Researcher: How does the starting design sit on its target, a nucleotidyltransferase family protein from Trebonia sp.?

Target: MTDDVLTMEELRRRRAEILDLARKRGAHRIAVFGSVARGKARPDTDLDLLVDFELGAFLLDHVALVQDLEELRGLAVDVVTRNALKPRDEHICAEAIDL

Starting minibinder: MRLYHYPFEVSDEEAYKRAKKMFEEGGEEYFLKRLNFVRRLLKNIDEYKDDMSEEEFEEFRNNIILIIEQAEKYYKRIKSQ

This is the structural model for those sequences.
Amino acid sequence: MTDDVLTMEELRRRRAEILDLARKRGAHRIAVFGSVARGKARPDTDLDLLVDFELGAFLLDHVALVQDLEELRGLAVDVVTRNALKPRDEHICAEAIDL
Amino acid sequence: MRLYHYPFEVSDEEAYKRAKKMFEEGGEEYFLKRLNFVRRLLKNIDEYKDDMSEEEFEEFRNNIILIIEQAEKYYKRIKSQ
């Protein structure tokens, strides 16, 4: 069990790696939301990412991105596409911080 | 994993091109590892029932099935060449 808490600062230090993995899966415009974006992450917090996928993305690309990022960070990652957001998800866009 | 609202209009040919790219760049083992992950997710899908509404869960389940069907179709097409 790790005592470290994930922060925006730590994510920015690894920005190039994260963006490279995302690009390989057809994802871009990567932003962070949720507990990490609010500065309230705990050791068991998922990393929540908001992304755009290229038009016509292969559905397994989403799964691959999640798994590639989980391998990079060693913790749970959740990836949400911007075009999947509903009106009730407006708070996600408001709090999202570009990586 | 938030796949339950994954709205796609996917050109079959464009999706195949991306599947082929994934296969070529990562190899068969990489491709199958991702597909098998989703197969296990479906097998254990009831673990997610309490995380969402019944309607959201059904949508989530259907999206997982779609991912598997698409990946299996393209895997077969790739291997047949």

Modeller: Its three helices surround target F58 and L60 and reach along the helix carrying V63 and Q67. Binder R18 and R34 form salt bridges with target D61 and D68, while the N-terminal loop meets target H62 and D78. Every structure and outcome here is computed, with no lab measurement behind it.

Researcher: Give a verdict on M1Q/F37L: tighter, looser or the same predicted binding?

Modeller: Far looser, with no reliable placement. In the starting design, binder M1 touches target V66, and F37, on helix 2, covers target V63 and Q67. A polar amide and a smaller side chain may both weaken hydrophobic contact.

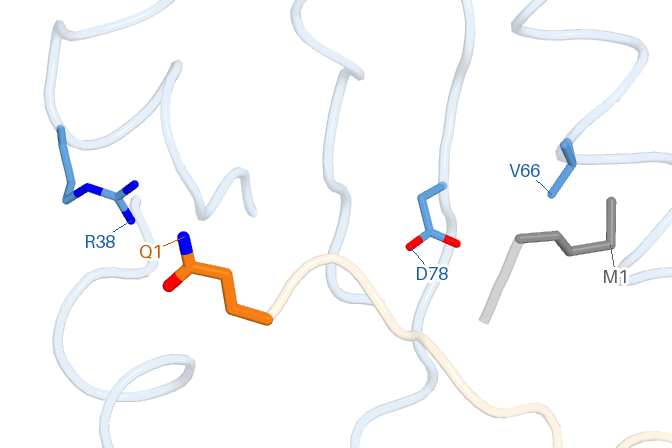
M1Q overlaid on the earlier pose near target V66 and D78, with the old side chain gray, the new orange and target residues blue. These views use one predicted model apiece and draw its polar contacts as dashes; some don't hold up in repeat predictions, and the text doesn't count them.

Researcher: Say whether R18Q/I67V raises predicted binding.

Modeller: It doesn't; it lowers it sharply, leaving no dependable pose. Glutamine cannot keep the salt bridge from helix 1's R18 to target D61, and valine shortens helix 3's reach toward target L59 and L60. Either could matter.

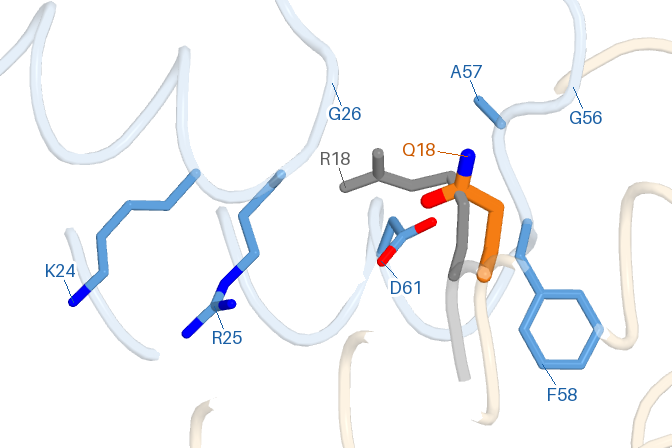
R18Q beside target K24, F58 and D61.

Researcher: Is A19P/R34V predicted to bind less or more avidly than the current lead?

Modeller: Far less avidly, and its position is uncertain. Proline probably distorts helix 1 where it meets target F58. Valine cannot reproduce R34's hydrogen bond to target Q67 or its salt bridges with D68 and E71.

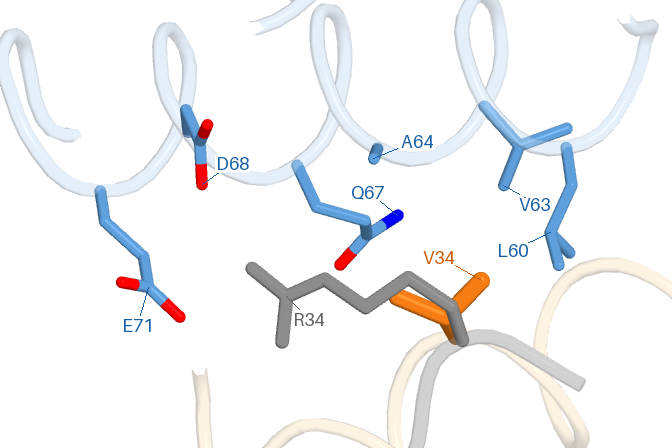
R34V facing target Q67, D68 and E71.

Researcher: What is the predicted verdict on A15S/G26D?

Modeller: Tighter, so this becomes the current lead. Both sit on helix 1. Where alanine only grazes target G56, serine hydrogen-bonds to its exposed backbone. Aspartate turns an idle position into a salt-bridge partner for target K24 and R25, although binder E25 loses its bridge to R25. Either change could account for the gain.

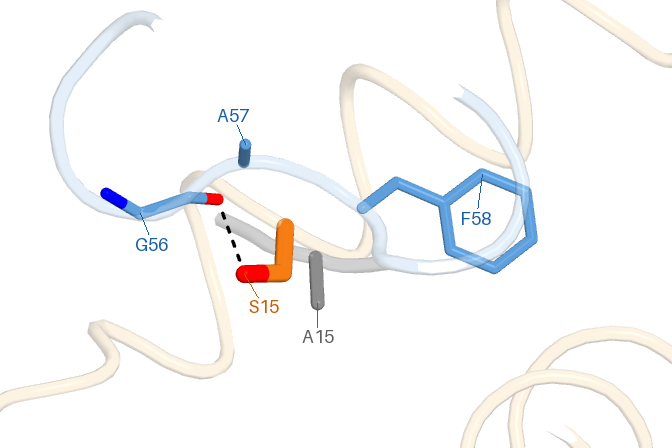
A15S beside target G56, A57 and F58.

Researcher: Does E14Q/R34A raise predicted binding?

Modeller: It doesn't; it lowers it. Binder position 14 skims target G56 either way. Alanine at 34 keeps contact with target L60 but gives up A64, Q67, D68 and E71, making that truncation the likelier cause.

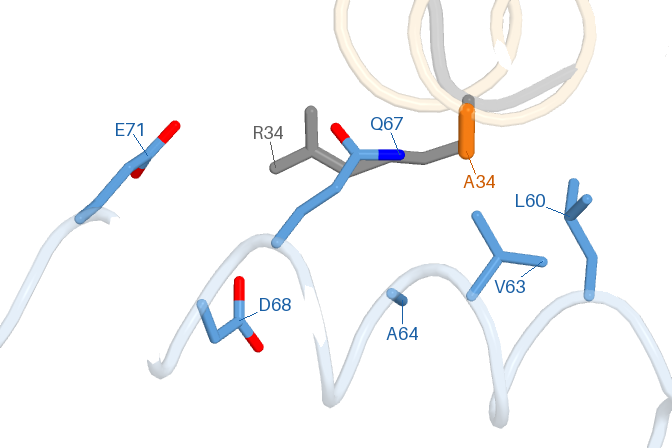
R34A near target L60, Q67, D68 and E71.

Researcher: Should S15V/A19L bind less or more avidly?

Modeller: Far less avidly in the prediction, and the binder moves. Valine trades the hydrogen bonds to target G56 for contact with F58, while leucine meets target L60 instead of F58. Binder R18 also loses its bridge to target D61. The extra bulk may hold helix 1 away from this loop.

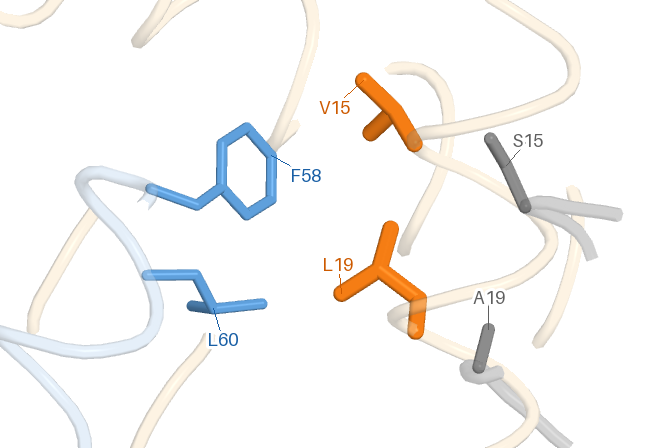
S15V/A19L near target F58 and L60, with the old binder overlaid on the new pose.

Researcher: Give a verdict on L35E/F37L.

Modeller: Predicted binding is far looser, with no trustworthy pose. Binder L35 hardly reaches target L60, but a charge near that hydrophobic patch could be costly or unsettle helix 2. Removing F37's ring from target V63 and Q67 may contribute.

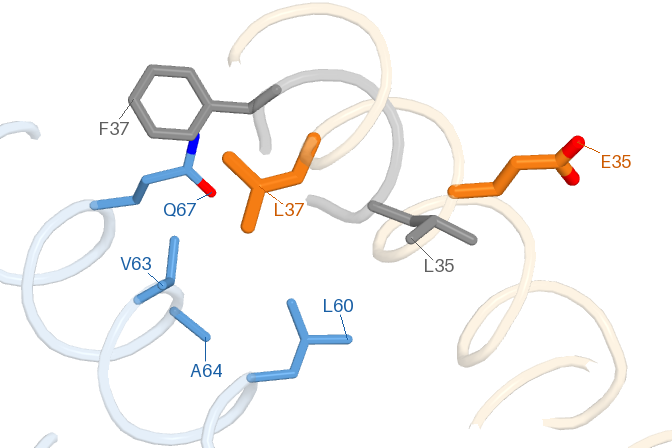
L35E/F37L facing target L60, V63 and Q67.

Researcher: Say whether R2H/Y30N raises predicted binding.

Modeller: It doesn't; it lowers it. Histidine, in the N-terminal loop, touches target V80 but loses arginine's salt bridge and backbone hydrogen bond to D78. On helix 2, asparagine seems too short to keep tyrosine's hydrogen bonds to target R25 and D68.

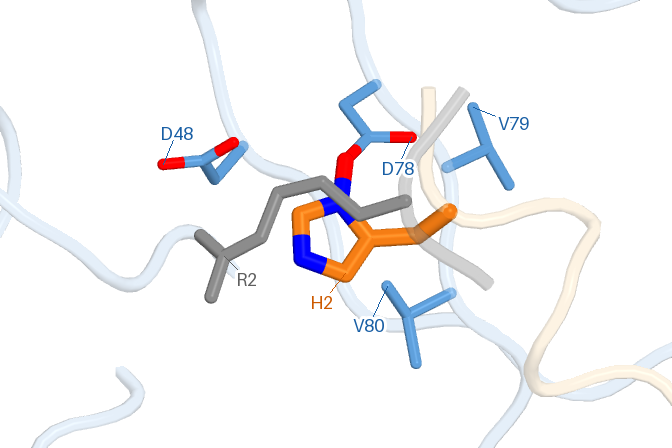
R2H beside target D78 and V80.

Researcher: Is R2L/S15M expected to bind less or more avidly?

Modeller: Far less avidly, and no convincing complex emerges. Leucine has no charge to offer target D78. Methionine replaces the small hydroxyl side chain beside target G56 with a long one that may crowd the loop.

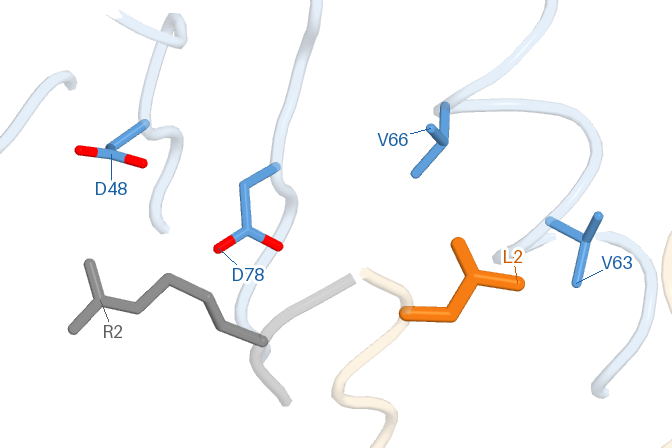
R2L overlaid on the earlier pose near target D48 and D78.

Researcher: Tighter, looser or the same for Y6F/Q70R?

Modeller: Looser, as modelled. Phenylalanine in the N-terminal loop keeps target L59 and adds H62. Arginine on helix 3, however, abandons glutamine's contact with target F58 and L59, including a hydrogen bond to the L59 backbone. That loss seems the better explanation.

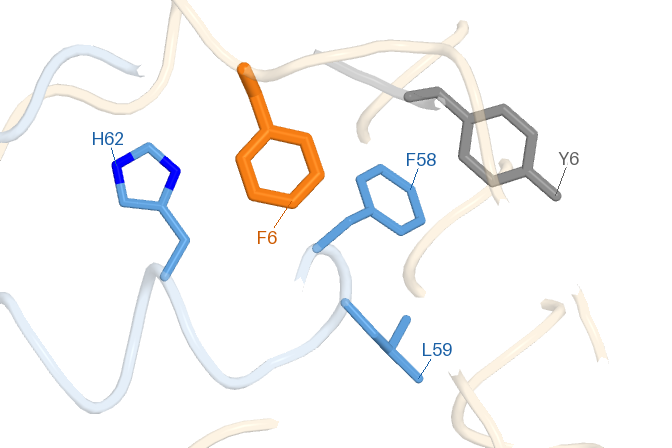
Y6F near target L59 and H62, with the old binder overlaid on the new pose.

Researcher: Does R2D/F37T raise predicted binding?

Modeller: It doesn't; it lowers it sharply. Aspartate keeps the backbone hydrogen bond to target D78 but swaps a salt bridge for neighbouring negative charges, which should repel. Threonine still touches target V63 but no longer reaches Q67.

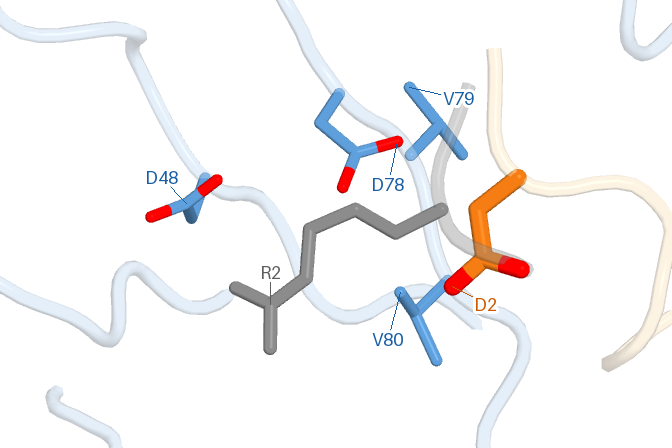
R2D beside target D48, D78 and V80.

Researcher: Would D26E/E59T bind less or more avidly than the current lead?

Modeller: Far less avidly by prediction, in an altered pose. The longer glutamate pairs with target R25 but loses K24. Threonine removes helix 3's salt bridge to target K86, and binder S15 lets go of target G56. Keeping the charge at 26 is not enough in this pairing.

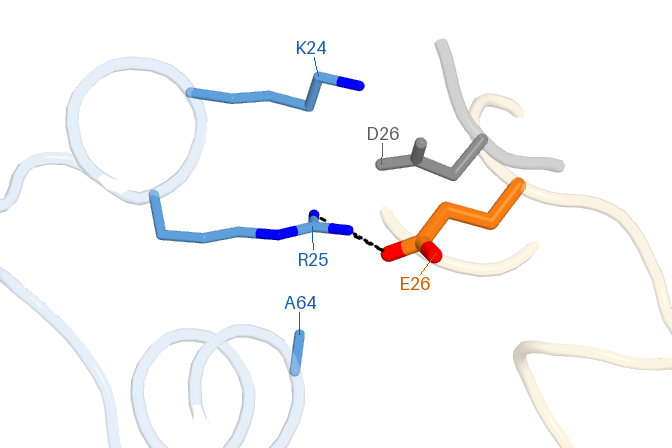
D26E facing target K24 and R25.

Researcher: Give a verdict on Y4A/I67S.

Modeller: Predicted binding is tighter, making this the current lead. Binder position 4 exchanges target H62 for V80, and serine on helix 3 keeps target L59 while releasing L60 and V63. Binder Y6 gains contact with target F58 and a hydrogen bond to the L59 backbone. Smaller side chains may let the binder settle better, though the contacts don't fully explain it. This also casts suspicion on R18Q in the earlier R18Q/I67V design.

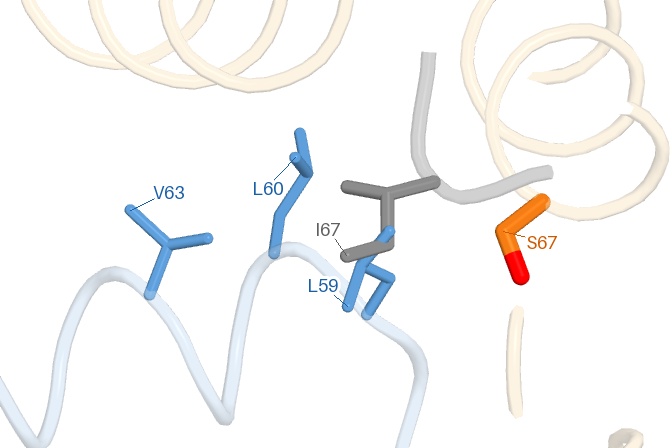
I67S near target L59, L60 and V63.

Researcher: Say whether M1Q/Y74F raises predicted binding.

Modeller: It doesn't; it lowers it sharply, and the binder repositions. Glutamine exchanges methionine's hydrophobic contact with target V63 and V66 for hydrogen bonds to H62 and D78. On helix 3, phenylalanine loses tyrosine's contact with target F58. The new polar bonds apparently don't compensate.

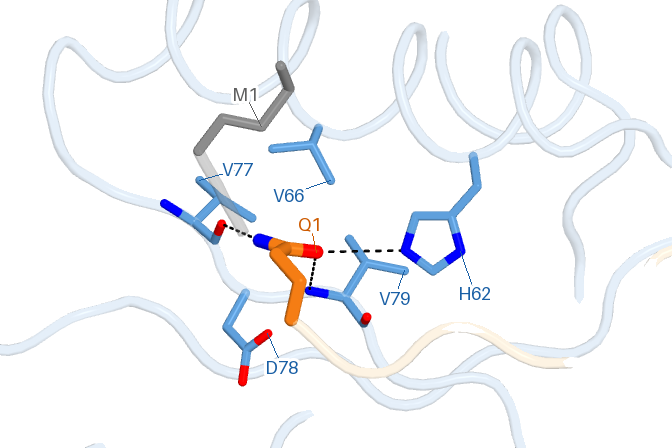
M1Q near target H62, V66 and D78, with the old binder overlaid on the new pose.

Researcher: Is F31Y/R34Y predicted to bind less or more avidly?

Modeller: More avidly, and it becomes the current lead. Binder position 31 stays against target L60. In the previous lead, R34 lies near target R25, another positive charge. Tyrosine hydrogen-bonds to R25 instead and spreads across target L60, V63, A64 and Q67. That suggests 34 drives the gain, supplying coverage that valine and alanine cannot, though neither change is tested alone.

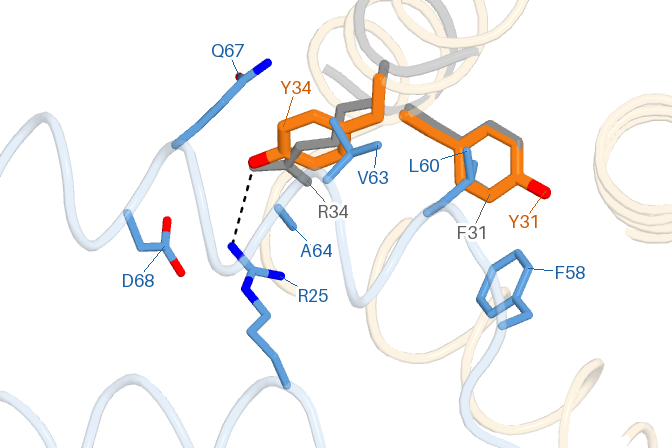
F31Y/R34Y among target R25, L60, V63, A64 and Q67.

Researcher: What is the verdict on F37L/Y74F?

Modeller: Looser in the prediction. Leucine meets target Q67 rather than V63, and position 74 again loses target F58 when its hydroxyl goes. Binder R18 also drops its bonds to target K24 and E54. Both changes recur in weaker designs, always with a partner.

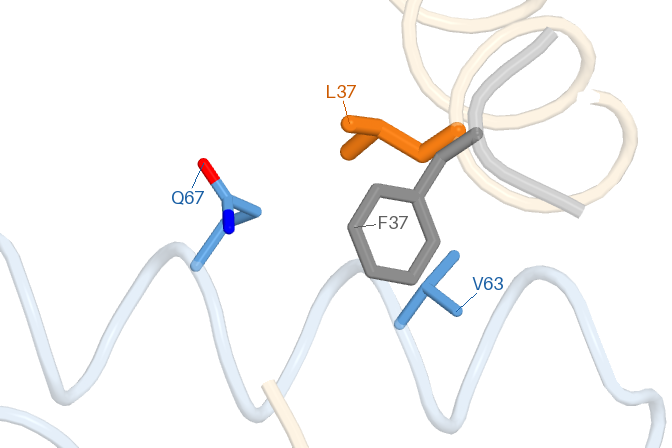
F37L beside target V63 and Q67.

Researcher: Does R2I/V38Y raise predicted binding?

Modeller: It doesn't; it lowers it sharply. Binder position 2 makes only glancing contact before and after. On helix 2, tyrosine extends valine's contact with target L59 to L60 and V63, and hydrogen-bonds to H62 and the L59 backbone. These added contacts don't explain the drop; crowding is one possibility.

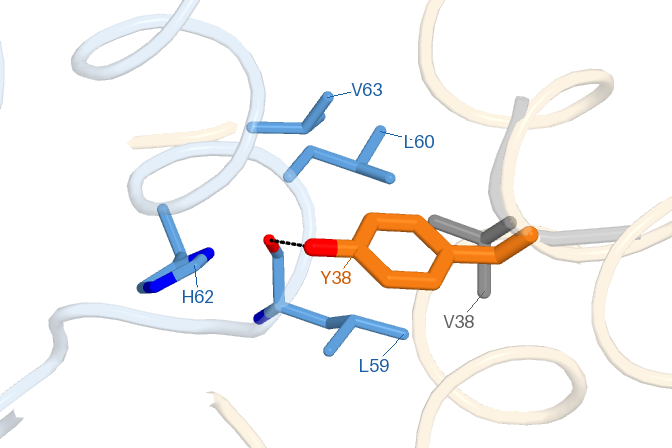
V38Y among target L59, L60, H62 and V63.

Researcher: Which design comes out best, and what does this target want?

Modeller: The best carries Y4A/A15S/G26D/F31Y/R34Y/I67S, with a confident modelled interface and far better predicted binding than the start.

Final design: MRLAHYPFEVSDEESYKRAKKMFEEDGEEYYLKYLNFVRRLLKNIDEYKDDMSEEEFEEFRNNIILSIEQAEKYYKRIKSQ

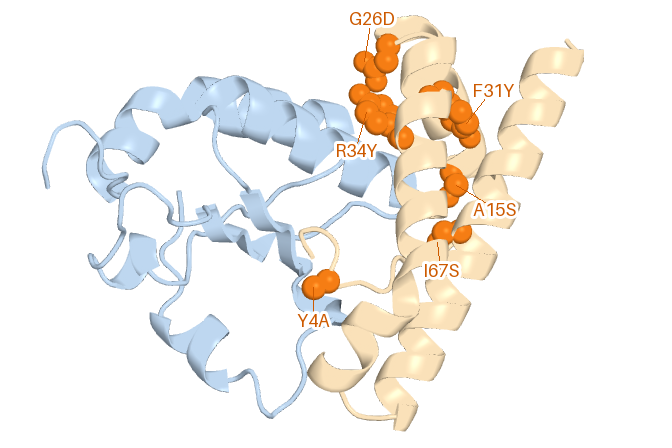
The final complex, with the target pale blue, the binder pale orange and changed side chains as orange spheres.

Modeller: The predictions favor a hydrophobic centre with matched polar contacts around it, though paired changes make each preference an inference. Binder A19 and Y74 cover target F58, Y6 and V38 cover L59, M22 and Y31 cover L60, and F37 covers V63. A large aromatic with a hydroxyl suits binder position 34, spanning the target helix and reaching target R25.

Around that centre, they favor a small hydrogen-bonding serine at 15 for target G56, arginine at 18 for target E54 and D61, and aspartate at 26 for target K24 and R25. Binder positions 4 and 67 can be small.

They disfavor bulk at binder positions 15, 19 and 38, proline in helix 1, short side chains at 30, 34 and 37, and a negative charge facing target D78. Designs replacing binder M1, R2, Q70 or Y74 also fare worse, so these are best kept.